Interviewer: The target is the bacterial UPF0235 protein MAA8898_03561: MTLPDLSDLATPGTTFDVRVTPKAARNEIRRDATGLRVSVTTVPEGGKATAAVIKLLAKAIGVPKSRIDLVRGETSRDKVFRITD

The starting nanobody, numbered sequentially along its chain, is: QVQLQESGGGLVQAGGSLRLSCAAAGRIPSNYSMGWFRQAPGKEREFVGTMFLPSDYTYYADSVKGRFIISRDNAKNTVYLQMNSLKPEDTAVYYCAALSGYHFSEKYAEYWGQGTQVTVSS

Here is the predicted structure of the unmutated complex.
């Protein structure tokens, strides 16, 4: 699995949009003109898809999962995350 | 506080070029994006392109991709929009904006310039 280099997002306080596709064929991140698109194989129920998205983002950004907060879109495919201290 | 001022607009024939400037007074936080937006008469303001400041990573609307180039000069605290191969459809008031974070939507814009008119004659 090859993830894009998202280390430019790592500064504390940075917010960013993510469009999530749950139950996808594979886990992946794409970075394009509409922002970040994250596909996860995980089902959407029980917050499992969000946890999988945070795991991929943490790896691509180069920060621990604990530094990535979901700010908006708990029940939406359109989510906003924030990098914390 | 950040204050933004666009300049460089004007009248140009189709196929021509213009370079817009967005000068910032004050320091733009390092985790911000600088965006360009435009509004034609009778239309909603639309995204043109952005630069995410930590990496200079740029994105452009499909309608301007390959023709418009965003750059910056940190010494002058200025962001530029080089507009090439201009078309009458590019006629609009162009605004620069400072967006909090990595975003492309104007809903994240915290600071706006006053706008500069670009008119492309056929």
């Amino acid at each position: 699995m090859t993830l894009p280099d998202l280390s430019d997002l790592a500064t504390p306080g940075t917010t960013f949009d993510v469009r999530v596709t749950p139950k996808a064929a594979r886990n992946e991140i794409r970075r394009d003109a509409t922002g970040l698109r994250v596909s996860v194989t995980t089902v959407p129920e029980g917050g499992k898809a969000t946890a999988a998205v945070i795991k991929l983002l943490a790896k691509a950004i180069g920060v621990p999962k604990s530094r990535i907060d979901l700010v908006r879109g708990e029940t939406s495919r359109d989510k906003v995350f924030r990098i914390t201290d | 506080q950040v204050q933004l001022q666009e300049s460089g607009g004007g009248l140009v024939q189709a196929g021509g070029s213009l370079r817009l400037s967005c000068a910032a007074a004050g320091r733009i936080p390092s985790n911000y994006s600088m965006g360009w937006f435009r509004q034609a008469p009778g239309k909603e303001r639309e995204f043109v392109g952005t630069m995410f400041l930590p990496s200079d990573y740029t994105y452009y609307a499909d309608s301007v991709k390959g023709r418009f180039i965003i750059s910056r000069d940190n010494a002058k605290n200025t962001v530029y929009l080089q507009m090439n191969s201009l078309k009458p459809e590019d006629t609009a008031v162009y605004y620069c904006a400072a967006l909090s974070g990595y975003h492309f939507s104007e809903k994240y814009a915290e600071y706006w310039g006053q706008g500069t008119q670009v008119t492309v004659s056929s």

How does it sit?

Designer: CDR1's N31 rests against target T11 and T14. In CDR2, F52 covers target D8 and L9, S55 hydrogen-bonds to D8, and Y57 and Y59 lie along target R31 to A33. CDR3's Y102 and H103 meet the target strand from T15 to D17. All structures and outcomes here are computed, not measured.

Interviewer: Would F to L at position 52, with F to Y at 104, be a predicted gain or loss?

Designer: A large loss. Binder F52 covered target D8 and L9, and F104 touched target G35. The mutant has no reliable placement, so neither change can be singled out.

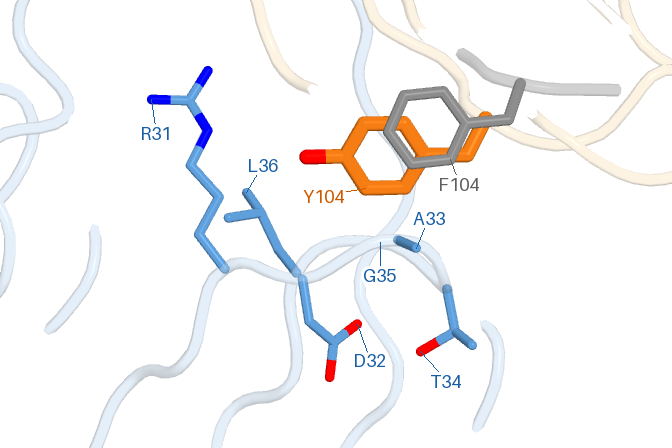
F to Y at position 104 beside target R31 to L36, with the old side chain gray, the new orange and target residues blue. Throughout, dashed lines are the polar contacts of just the one model drawn; some don't hold up in repeat predictions, and the text doesn't count them.

Interviewer: Predicted verdict on P to K at position 54, with Y to L at 59?

Designer: Beneficial, and both enter the parent sequence. Proline only grazed target D8, while lysine packs against it and hydrogen-bonds to target T11. Leucine gives up tyrosine's packing on target D32 and A33, but binder Y60 and Y102 gain backbone bonds to target A33 and D17. Either change could be responsible.

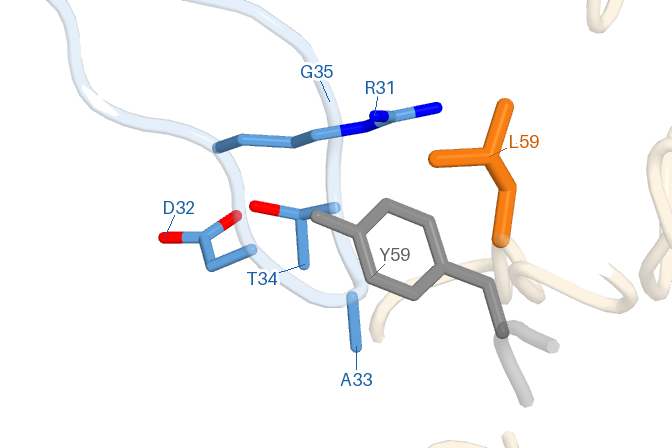
Y to L at position 59, with target R31 to G35.

Interviewer: In the model, does Y to L at position 102, with K to E at 107, tighten or loosen the complex?

Designer: It tightens greatly, and both are kept. Leucine loses tyrosine's contacts with target L9, F16 and R31 but retains the backbone bonds to T15 and D17. Glutamate replaces a positive charge near target R72 with a salt bridge, a plausible but unisolated source of the gain.

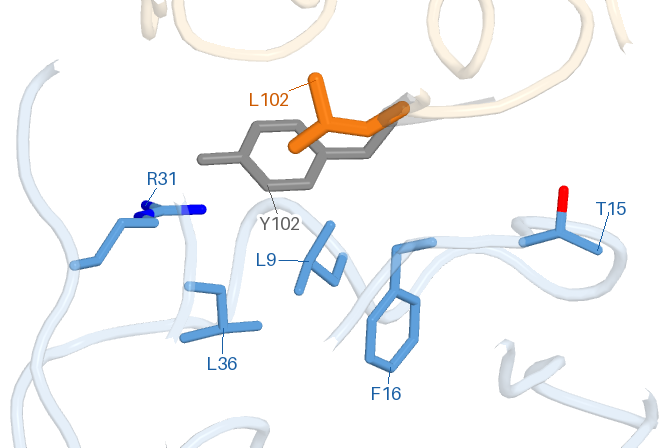
Y to L at position 102, with target L9, F16 and R31.

Interviewer: How does predicted affinity respond to S to A at position 55?

Designer: It falls sharply. Alanine still touches target D8 but lacks the hydroxyl to hydrogen-bond with it. Contacts gained elsewhere don't compensate, suggesting that this bond matters.

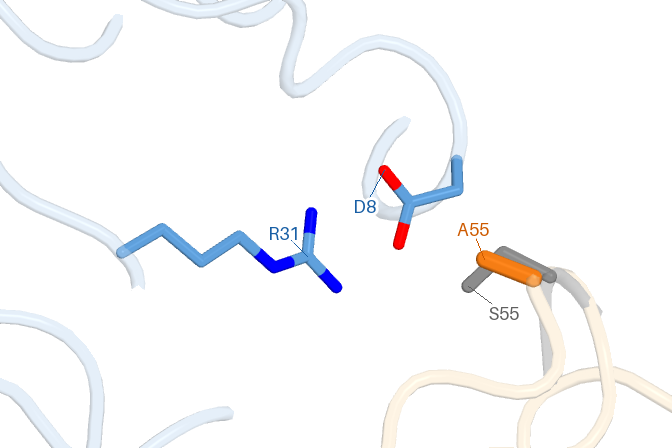
S to A at position 55, with target D8 and R31.

Interviewer: Is S to E at position 55, with Y to Q at 57, a predicted gain or loss?

Designer: A large loss, with no dependable pose. Glutamate may repel target D8, which serine bonded, while glutamine removes the ring that lay against target R31 and D32.

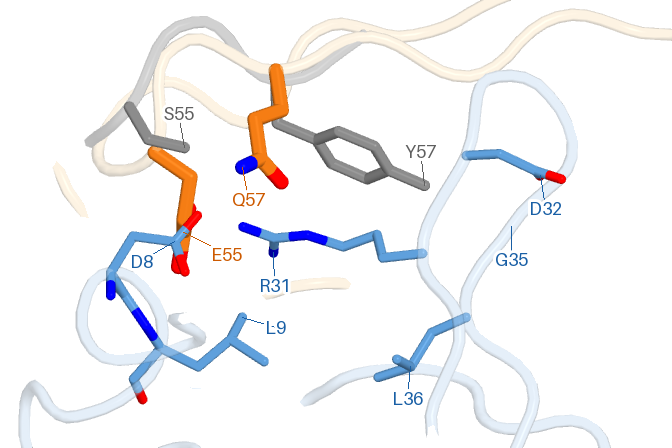
Y to Q at position 57 and S to E at 55, overlaid on the parent's pose near target D8, R31 and D32.

Interviewer: The model's verdict on L to T at position 102, with Y to F at 108?

Designer: Neutral, so the parent sequence stays. Threonine keeps the backbone bonds to target T15 and D17, which need no particular side chain. Phenylalanine sits closer to target R72 and V80 than tyrosine did, without net benefit for the pair.

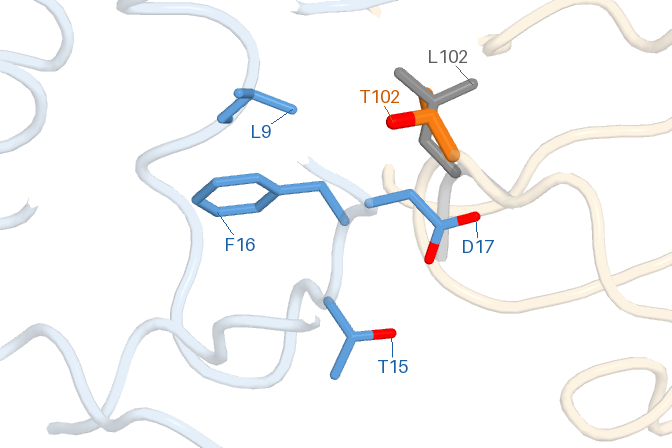
L to T at position 102, with target T15, F16 and D17.

Interviewer: Does F to L at position 52, with Y to N at 108, tighten or loosen the modelled complex?

Designer: It loosens considerably. Phenylalanine spanned target D8, L9 and T14, whereas leucine packs only against D8. Position 108 makes glancing contact either way, so the lost ring at 52 is the likelier cause.

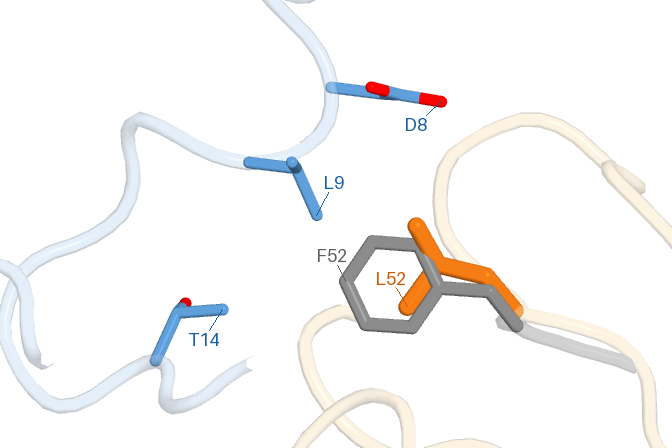
F to L at position 52, with target D8, L9 and T14.

Interviewer: Describe predicted affinity after F to R at position 104.

Designer: It rises, and arginine joins the parent sequence. The backbone bond to target D17 persists, while packing against D17 gives way to a hydrogen bond with target T34's backbone. A long hydrogen-bond donor seems to suit this polar spot.

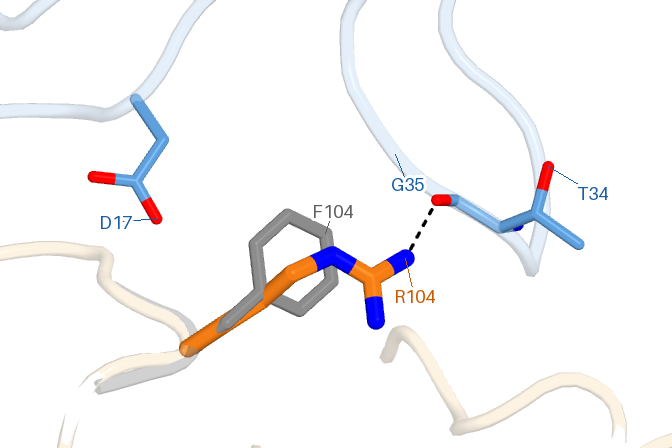
F to R at position 104, with target D17, T34 and G35.

Interviewer: Would N to V at position 31 be a computed gain or loss?

Designer: Neither, and it isn't kept. Valine still rests on target T11 but loses asparagine's hydrogen bond to target T14, which appears dispensable.

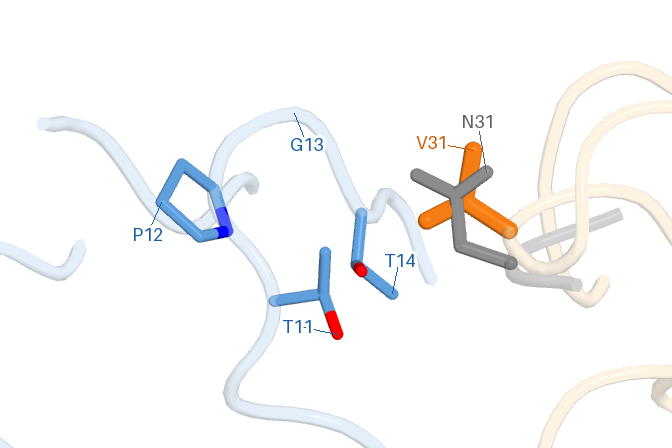
N to V at position 31, with target T11 to T14.

Interviewer: Predicted verdict on L to V at position 102, with H to F at 103?

Designer: Strongly detrimental, leaving no trustworthy pose. Phenylalanine cannot make histidine's side-chain hydrogen bonds to target T15 and D17. Since threonine, shaped like valine, was tolerated at 102, I suspect position 103.

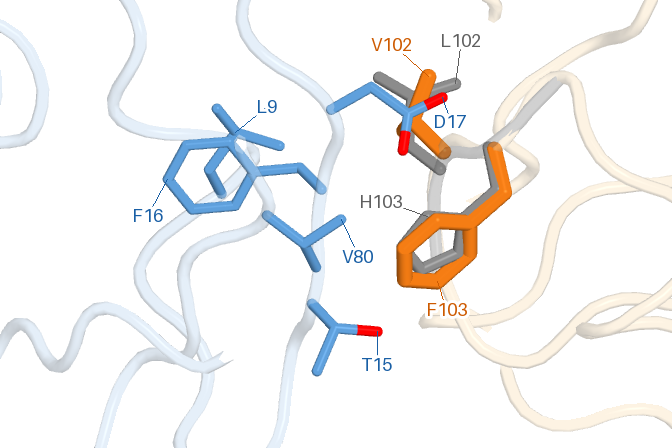
H to F at position 103 and L to V at 102, overlaid on the parent's pose near target T15 to D17.

Interviewer: Does S to A at position 100 tighten or loosen the modelled complex?

Designer: Neither, so serine stays. This residue bonds to target T15 through its backbone, which alanine does too.

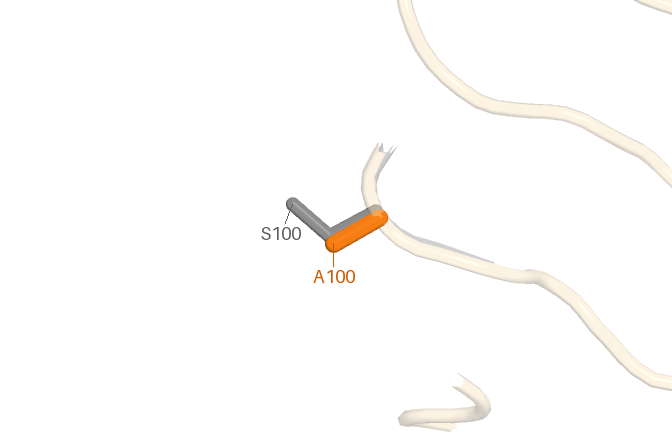
S to A at position 100, with no target residue close enough to draw.

Interviewer: What happens to predicted affinity with Y to I at position 57 and G to A at 101?

Designer: It drops steeply, and the placement becomes uncertain. Tyrosine lay against target R31 and bonded to D32's backbone, and isoleucine has neither ring nor hydroxyl. Alanine might also disturb CDR3 where glycine skimmed target T15.

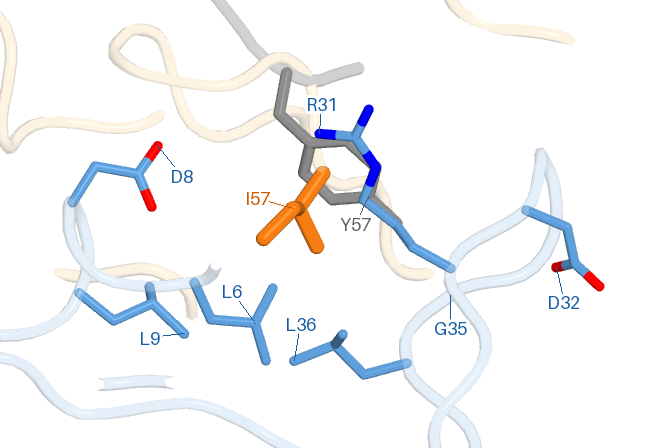
Y to I at position 57, with target R31, D32 and L36.

Interviewer: Is S to T at position 100, with H to Y at 103, a predicted gain or loss?

Designer: A large loss. Threonine loses the backbone bond to target T15. Tyrosine reaches target V80 and still bonds to T15, but drops histidine's bonds to D17 and the T15 backbone. Extra packing seems a poor substitute, though both changes may contribute.

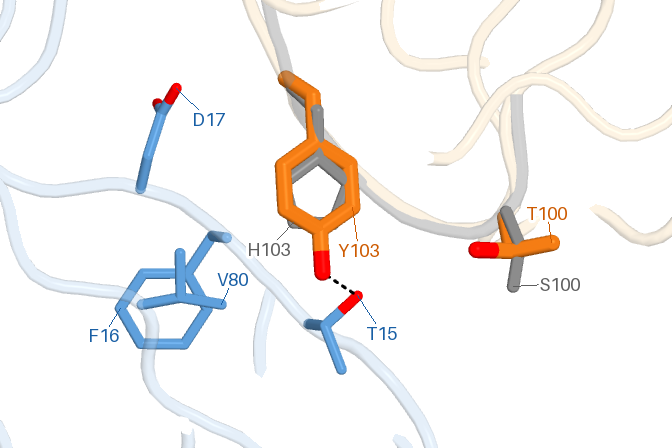
H to Y at position 103 and S to T at 100, with target T15, D17 and V80.

Interviewer: The model's verdict on L to Y at position 59, with Y to E at 108?

Designer: Strongly detrimental. Tyrosine extends leucine's contact with target G35 to A33 and T34, and glutamate, where tyrosine only brushed target R72, forms a salt bridge. Binder R104 now lies near positively charged target R37, but the contacts don't clearly explain the loss.

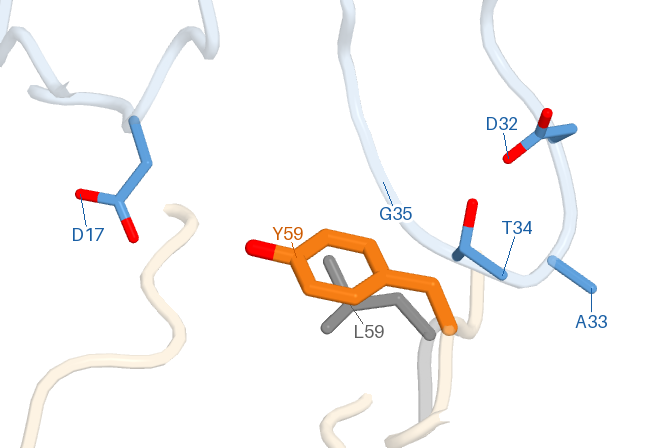
L to Y at position 59, with target A33, T34 and G35.

Interviewer: Does F to M at position 52, with Y to D at 57, tighten or loosen the modelled complex?

Designer: It loosens greatly. Methionine only grazes target D8 and L9, which phenylalanine covered. Aspartate gains a salt bridge to target R31 but loses tyrosine's bond to D32's backbone. Charge pairing apparently can't replace both rings.

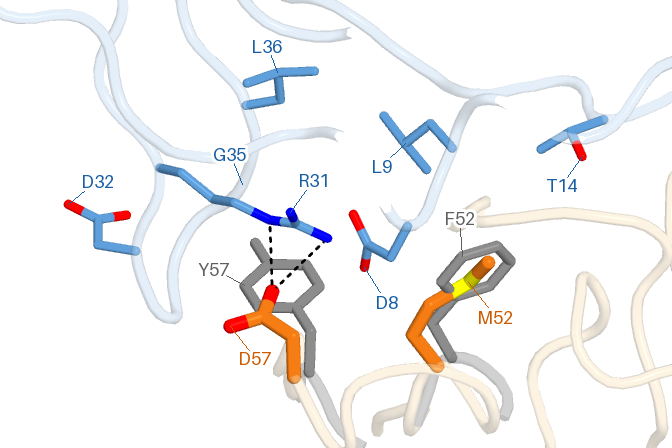
Y to D at position 57 and F to M at 52, with target D8, L9, R31 and D32.

Interviewer: Describe predicted affinity after Y to N at position 57, with T to R at 58.

Designer: It falls. Asparagine still meets target R31 but loses the bond to D32's backbone, a possible cause. Arginine, like threonine, makes little contact with target D32 and A33.

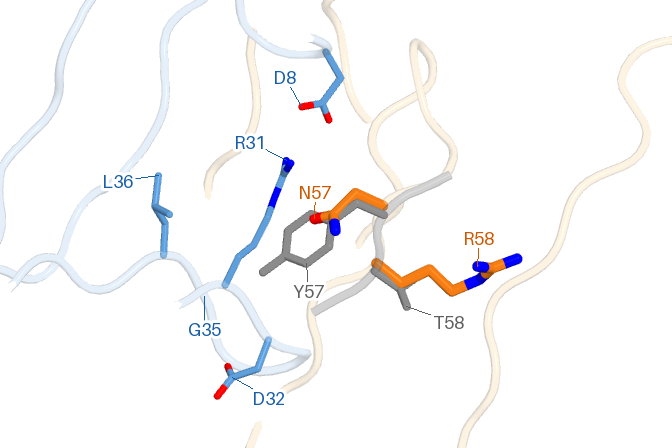
Y to N at position 57 and T to R at 58, with target R31 and D32.

Interviewer: Would T to W at position 58 be a predicted gain or loss?

Designer: A large loss. Both residues just skim target D32 and A33, so direct contacts don't explain it. Binder F52 loses target T14 and binder K65 loses target A33, hinting that the bulk shifts the fit.

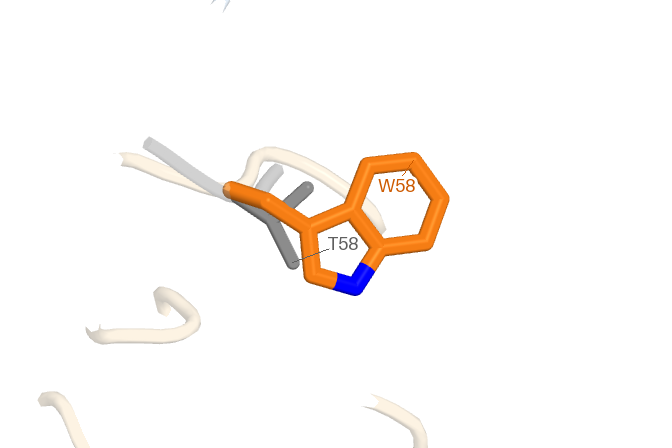
T to W at position 58, with no target residue close enough to draw.

Interviewer: Which design comes out best?

Designer: The one carrying K54, L59, L102, R104 and E107, predicted to bind far better than the start, with a confidently modelled interface: QVQLQESGGGLVQAGGSLRLSCAAAGRIPSNYSMGWFRQAPGKEREFVGTMFLKSDYTLYADSVKGRFIISRDNAKNTVYLQMNSLKPEDTAVYYCAALSGLHRSEEYAEYWGQGTQVTVSS

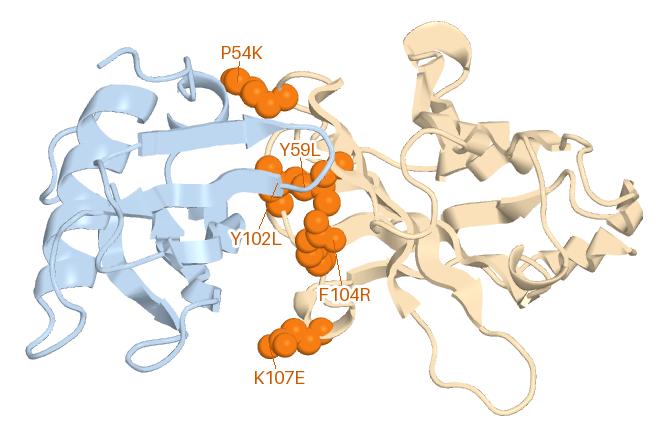
The final complex, target pale blue and binder pale orange, with side chains that differ from the start as orange spheres.

Interviewer: What does this target want from a binder?

Designer: The predictions favor backbone bonding from CDR3 to target T15 and D17, with histidine at 103 adding side-chain bonds. In CDR2, they favor phenylalanine at 52 over target D8 and L9, serine's hydroxyl at 55 for D8, and tyrosine at 57 against target R31 and D32. The cases for 52, 57 and 103 rest on paired changes.

Arginine at 104, reaching target T34's backbone, helps on its own. Glutamate at 107, facing target R72, helps together with leucine at 102, as does lysine at 54 with leucine at 59. Binder positions 31 and 100 tolerate valine and alanine respectively.

The predictions argue against removing CDR2's rings or the hydroxyl at 55, larger aromatics at 103, and bulk at 58. An added salt bridge is no guarantee of a gain.